Substitutions in a minibinder against a Bacillaceae SMI1/KNR4 family protein

The binder covers a patch of short strands and loops on its target, an SMI1/KNR4 family protein from Bacillaceae. The patch has a basic edge, an acidic and aromatic loop, and a middle where backbone groups lie among small polar and hydrophobic side chains. The binder is a 63-residue minibinder that meets this surface mainly with its first two helices. All structures and outcomes here are computed predictions, with no experimental check.

Target sequence: MNIEFEYSFKPISIQDINAFENKYKCSLPQDYKQFLLVNNGGKTNKRRKFKTSDETKEGNIISSIMLFFPLIDNDGVDLEKKYQQYNLGKIIPKNFFPIGEDPRSNLICMSLDGSDKGSIYHCEMDYFDYLKEGCELEQQHIRLIATSFSKFLNSLYEPHS

Starting binder: MSKEERLERVKKKLQFLKDNNFGRDDILDAFEEYMLYSGFTFEELKNAFFEVYGDLKEIFKGV

Folding the sequences together gives this model.
């Protein structure tokens, strides 16, 4: 992975990741785990823009991953809190795992299971308070970005390039 | 959700960016994306950003 970070959160170990996987009975893709060991979340220096797949009938979205969530952060947003809120709260599809957010607080999610395992999605939700209302996100607001985490990272480009 | 409620959520996001010292590029990314995808007018967004940041001069300098 050759993307520069402006900052990353406190480094974690493979034991931290294993503990998370055991606690939530989930299995993170190897390319994403390798990413977390190098950069426990954070903010990229330059390359952060992405375009959703052309296959969506609702048209493409061009956005950015403003923040990659750290595994666990006592004082801020992290993978654990987002997983508890959105996945265990049944707001996003059961196989989706939030990994970051865009400038409008929409989620970037990774599929952990099924035929689309490893795929990265944009979950557009800034126009409704899904957490307050406890409602499921509708399929028309879910757009494919990439078919793996590594492909997602490699597809990121600079704003205004 | 009403437009008023949606604008309050925008200001809440901006307050998060401000409290966590997110830089100019992040603030501009948010403004651009709200302009493109959220159905707000320029004046509505400008007023919401102004309410949180107070002075937009440095943020929009050179834009």
């Amino acid at each position: 992975m050759n993307i520069e970070f402006e900052y990353s959160f406190k480094p974690i170990s493979i034991q931290d990741i294993n503990a998370f996987e055991n606690k939530y009975k989930c299995s993170l893709p190897q390319d994403y785990k390798q990413f977390l060991l190098v950069n426990n979340g954070g903010k990229t220096n330059k390359r952060r823009k992405f375009k959703t797949s052309d296959e969506t009938k609702e048209g493409n979205i061009i956005s950015s991953i403003m923040l990659f969530f750290p595994l666990i952060d006592n004082d801020g947003v992290d993978l654990e809190k987002k997983y508890q809120q959105y996945n265990l709260g049944k707001i996003i599809p059961k196989n989706f795992f939030p990994i970051g957010e865009d400038p409008r607080s929409n989620l970037i999610c990774m599929s952990l299971d099924g035929s689309d395992k490893g795929s990265i999605y944009h979950c557009e939700m800034d126009y409704f308070d899904y957490l307050k209302e406890g409602c499921e996100l509708e399929q028309q607001h879910i757009r494919l970005i990439a078919t793996s985490f590594s492909k997602f990272l490699n597809s990121l480009y600079e704003p205004h390039s | 959700m009403s437009k008023e409620e949606r604008l309050e959520r925008v200001k809440k996001k901006l307050q998060f960016l401000k409290d966590n010292n997110f830089g100019r590029d992040d603030i501009l990314d948010a403004f651009e994306e709200y302009m493109l995808y959220s159905g707000f007018t320029f004046e509505e967004l400008k007023n919401a950003f102004f309410e949180v940041y107070g002075d937009l001069k440095e943020i929009f300098k050179g834009v």

Each variant is compared with the reference, meaning the best design so far, which at first is the starting binder.

If Y37M is introduced into the binder, binding is predicted to weaken sharply. In the reference, Y37 on helix 2 packs against target I61 and R104 and hydrogen bonds to the backbone of target I62. With methionine there is no reliable pose, perhaps because a flexible chain supplies neither the flat ring nor the hydrogen-bond donor.

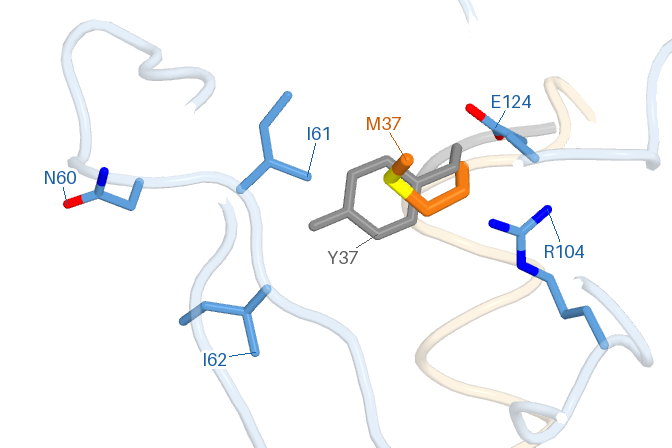
Y37M near target I61, I62 and R104, with the old side chain gray, the new one orange and target residues blue. In every panel, a dashed line is a polar contact in that particular model; the text counts only contacts that most of the models share.

In this model, D25E with Y37N appears to leave the binder much worse at binding. On helix 2, E25 makes a salt bridge to target R48, which D25 only grazes. N37 keeps the bond to target I62 and the packing on R104 but loses I61, and binder S38 loses its hydrogen bond to target D126. The smaller side chain at 37 is a plausible cause, though the substitutions are not separated.

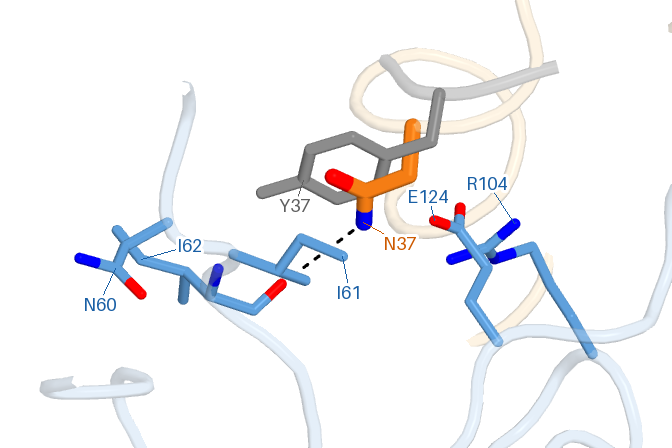
Y37N beside target I61, I62 and R104.

Variant Y34E is predicted to be strongly affinity-lowering. Y34, also on helix 2, packs against target R104. Glutamate might seem a natural partner for arginine, yet no convincing complex forms. This suggests that the site needs the ring's packing more than a complementary charge.

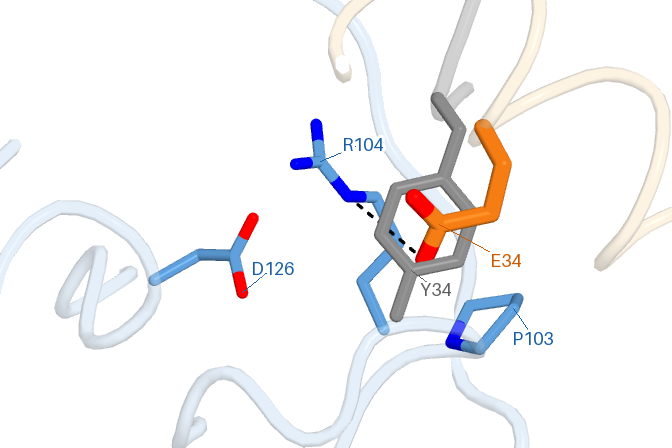
Y34E beside target P103, R104 and D126.

The binder is changed by Y37F, and the predicted result is severely impaired binding. Phenylalanine keeps the ring that lies against target I61 and R104, but the pose becomes uncertain. Only the hydroxyl is gone, so its hydrogen bond to the I62 backbone probably matters.

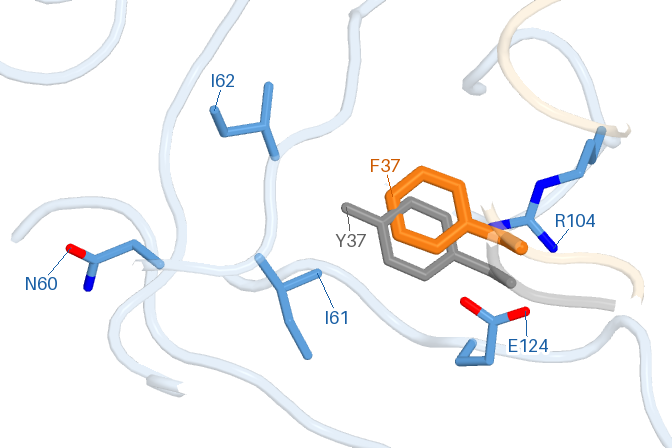
Y37F among target I61, I62, R104 and E124.

For R9E with Y37H, the predicted call is greatly reduced binding. R9 on helix 1 has a salt bridge to target D129, so glutamate would set like charges together, while histidine lacks the reach of Y37. There is no dependable pose, and either substitution could be responsible. The starting binder remains the reference.

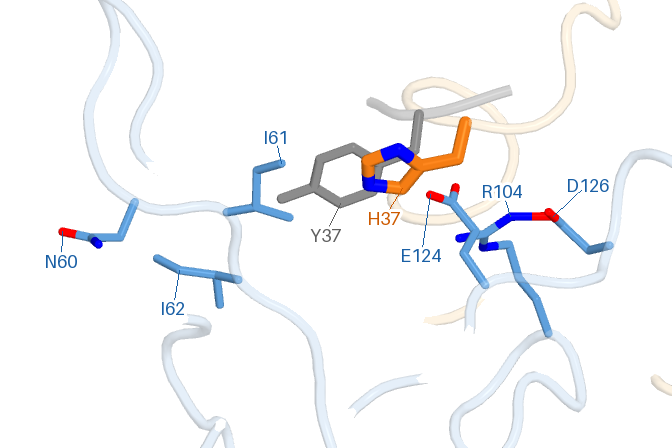
Y37H near target I61, I62, R104 and D126.

A double change is made to the binder, R9N with K13Q, and the predicted outcome is an improvement. N9 gives up the bridge to target D129 and has no lasting contact. On the same helix, K13 has a salt bridge to target E101 and hydrogen bonds to S105 and the D102 backbone. Q13 instead bonds to the backbone of target P103 and packs on P103, R104 and S105. Elsewhere, binder D29 gains a bridge to target K49, Y37 gains a backbone hydrogen bond to target Y127, and S38 loses target D126. A neutral amide may fit this loop more closely than lysine does, but neither substitution can take sole credit. Both carry forward into the new reference.

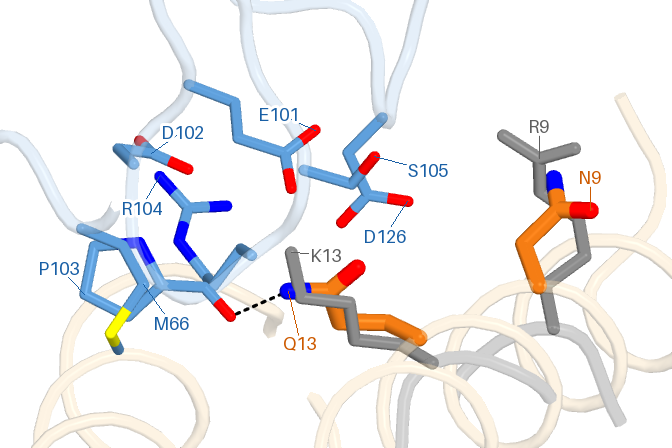
K13Q and R9N, with target E101 through S105 and D126.

If E33Q is introduced, binding is expected to improve. E33 on helix 2 has a salt bridge to target K49 and a bond to the S64 backbone, but it sits close to the negative D102. Q33 gives up those links, keeps the hydrogen bond to target S63 and the packing on S63, P103 and R104, and adds a bond to the I62 backbone. Binder D29 trades its bridge to target K49 for packing on P103. The likely benefit is that glutamine removes the repulsion and can donate a hydrogen bond, which a carboxylate cannot. This becomes the reference.

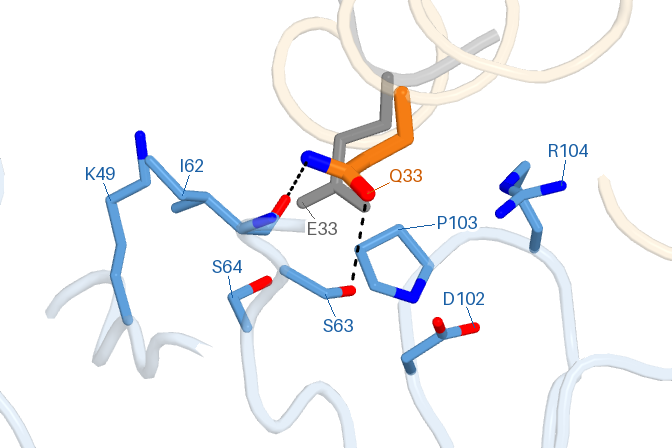
E33Q among target K49, I62, S63, S64 and D102.

In this model, M1I with F22W leaves the binder far poorer at binding. At the N-terminus, I1 packs on target F128 and D129 just as M1 does. In the loop between the helices, W22 keeps the contacts of F22 with target K43 and M66 and adds L67. Binder R6 gains a bond to the backbone of target D126, while binder D26 loses its packing on M66. These contacts do not explain so large a drop.

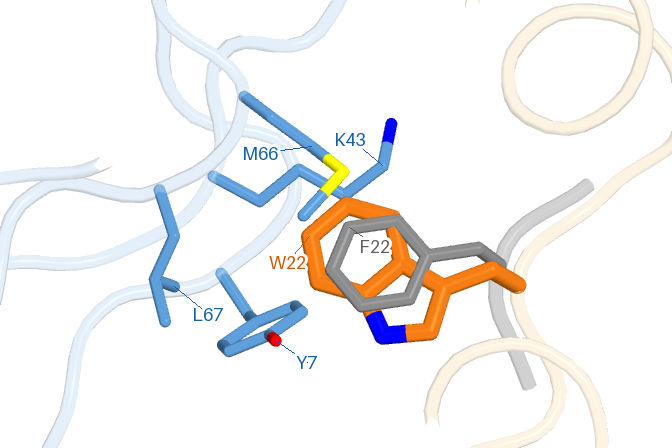
F22W beside target Y7, K43, M66 and L67.

Variant F22W, on its own, is predicted to be strongly affinity-lowering. W22 still packs on target K43 and M66, and binder E32 gains a bridge to target K49, but D26 again comes off target M66. The tryptophan is thus enough to do the damage, possibly because its larger ring disturbs the neighboring packing.

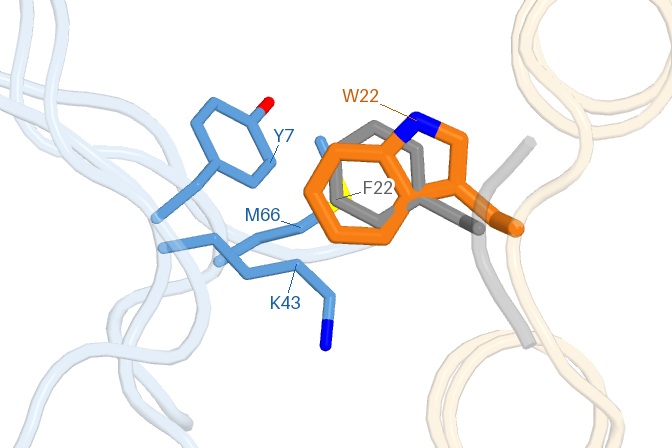
F22W with target Y7, K43 and M66.

The binder is changed by Q33L, and a major impairment is predicted. Leucine is similar in size but cannot hydrogen bond to target S63 or the I62 backbone, and no reliable pose emerges. Together with E33Q, this suggests that the site prefers a side chain that is polar but uncharged.

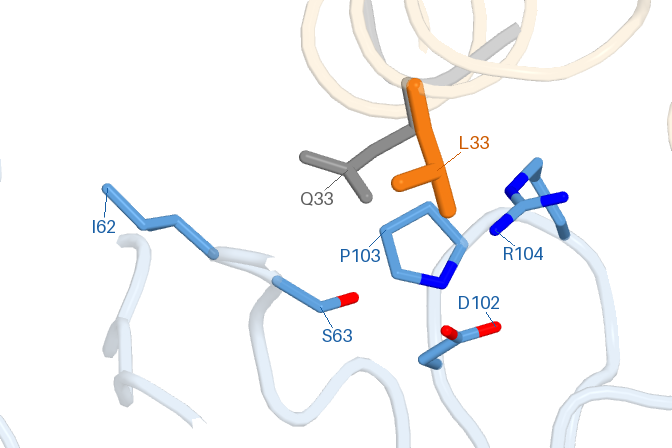
Q33L laid onto the earlier design's pose, near target I62, S63 and P103.

For M1Q with E32A, the prediction is much weaker binding. In the reference, M1 packs on target F128 and D129, and E32 on helix 2 has a salt bridge to target R47. The variant makes the first position polar and removes the charge at the second. It has no settled pose, so the blame cannot be divided.

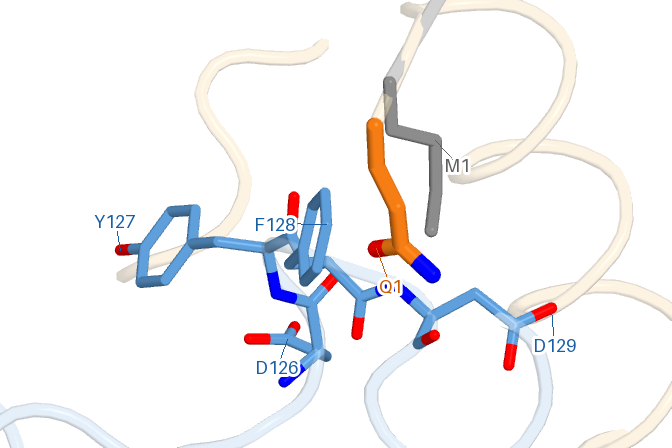
M1Q laid onto the earlier design's pose, beside target D126 through D129.

The binder receives F22L and Y34F, and the computed outcome is a steep decline in binding. Leucine removes the ring that rests on target K43 and M66, while phenylalanine removes the hydroxyl from the residue against target R104. Both look conservative, yet the complex is no longer predicted with confidence, and either could be the cause.

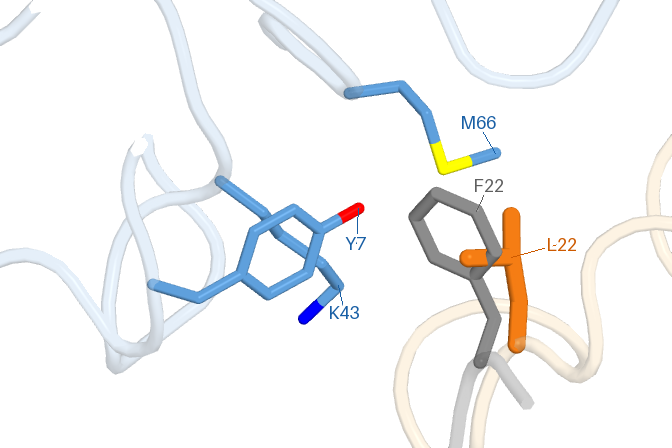
F22L near target Y7, K43 and M66.

If Q13F is introduced, binding is predicted to weaken greatly. F13 packs on target E101, P103, R104 and S105, and binder F16 gains contact with target V77, but the hydrogen bond to the P103 backbone is gone. Extra packing apparently does not make up for covering a polar loop with a ring that cannot hydrogen bond to it.

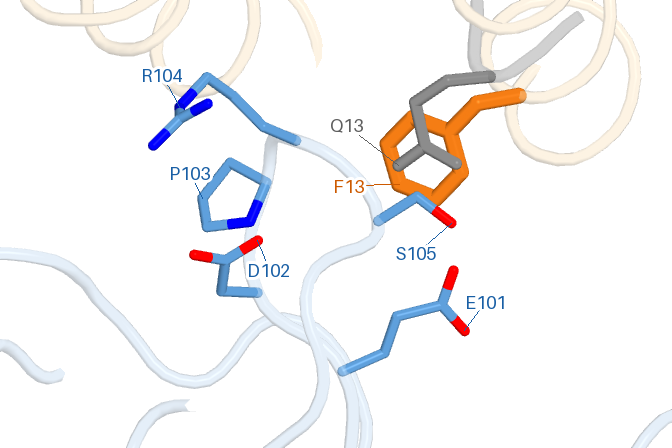
Q13F against target E101 through S105.

In this model, R6V with F22E makes the binder much worse at binding. R6 on helix 1 only brushes target D126 and Y127, whereas F22 packs on target K43 and M66. No trustworthy pose remains. Glutamate could pair with the lysine but is a poor cover for methionine, which makes it a reasonable suspect, although valine may also unsettle the helix.

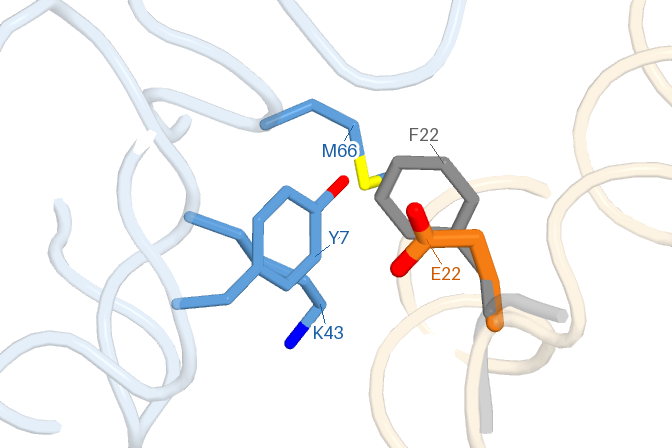
F22E laid onto the earlier design's pose, near target Y7, K43 and M66.

Variant F22I with A30S is predicted to be strongly affinity-lowering. I22 makes no persistent contact with the target. On helix 2, S30 hydrogen bonds to the backbone of target P103, which A30 hardly reaches. Binder Q13 and S38 gain hydrogen bonds, but Q13 stops packing on target R104 and S105, M1 leaves target F128, and binder E5 approaches the like charge of target D129. The lost packing may outweigh the new bonds, though neither substitution is isolated.

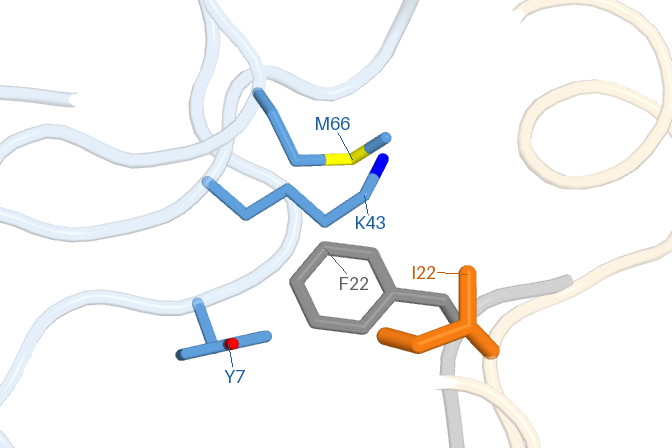
F22I with target Y7, K43 and M66.

The binder is changed by Q33V and Y37W, and binding is predicted to be badly impaired. Both original residues hydrogen bond to the backbone of target I62. Valine cannot do so, and tryptophan is bulkier than tyrosine, with its donor in a different place. No credible pose is found, in line with the earlier hydrophobic replacements at each position.

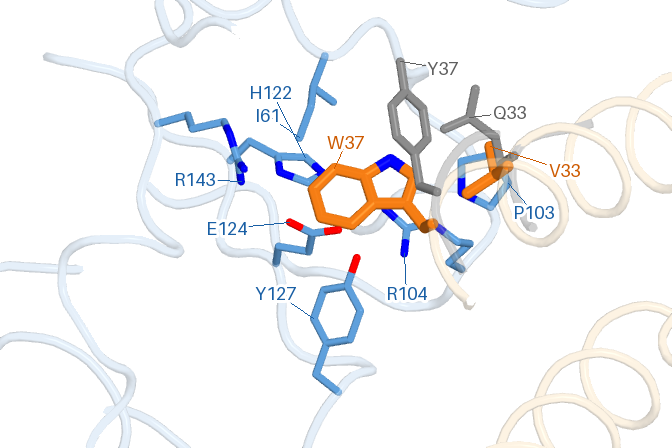
Y37W and Q33V laid onto the earlier design's pose, near target I61, P103, R104 and Y127.

For N9R with D29E, the predicted call is enhanced binding. Where N9 has no steady partner, R9 hydrogen bonds to the backbone of target M125 and F128 and packs on Y130, rather than resuming its original bridge to D129. On helix 2, E29 keeps the bond to target S64 and the packing on P103, and trades packing on R47 for a salt bridge to R48. Binder S38 gains a backbone bond to target Y127, and M1 loses target F128. The longer side chains plausibly reach partners that the shorter ones miss, though their shares are unknown. Both are kept.

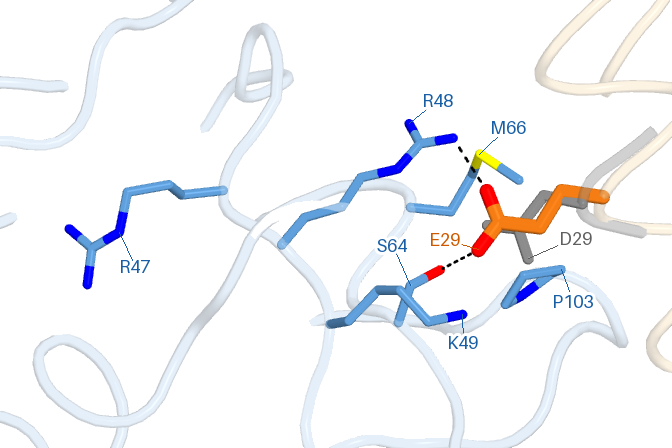
D29E among target R47, R48, K49, S64 and P103.

That variant is the best overall, with a confidently modelled interface and far better predicted binding than the start. Since position 9 returns to arginine, its net substitutions are K13Q, D29E and E33Q.

Final binder: MSKEERLERVKKQLQFLKDNNFGRDDILEAFEQYMLYSGFTFEELKNAFFEVYGDLKEIFKGV

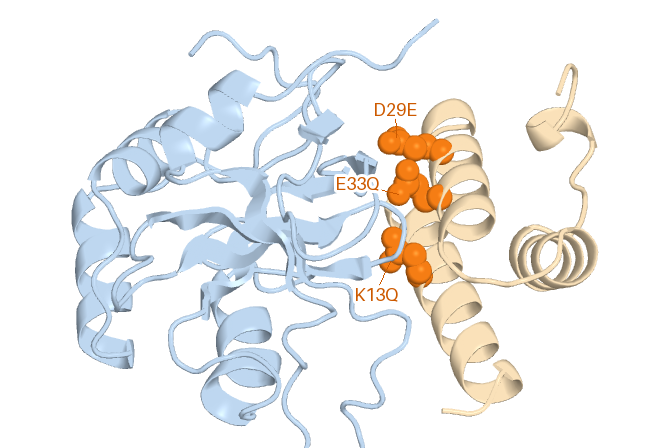
The final complex, with the target pale blue, the binder pale orange and side chains that differ from the start as orange spheres.

The predictions favor a binder that meets the middle of this patch with neutral hydrogen-bond donors: Q33 for target S63 and the I62 backbone, and Q13 for the P103 backbone. They also favor particular aromatics, namely Y37 with both ring and hydroxyl against target I61, I62 and R104, Y34 against R104, and F22 against K43 and M66. Charges appear best placed toward the edges, with D26 and E29 facing target K43 and R48, and R6 and R9 facing the loop from M125 to Y130, although no single substitution tests these. The things to avoid are hydrophobic side chains at binder positions 13 and 33, an acid at 33 or 34, tryptophan at 22, and replacing Y37. Smaller residues at 22 also fare poorly, though they appear only alongside other substitutions.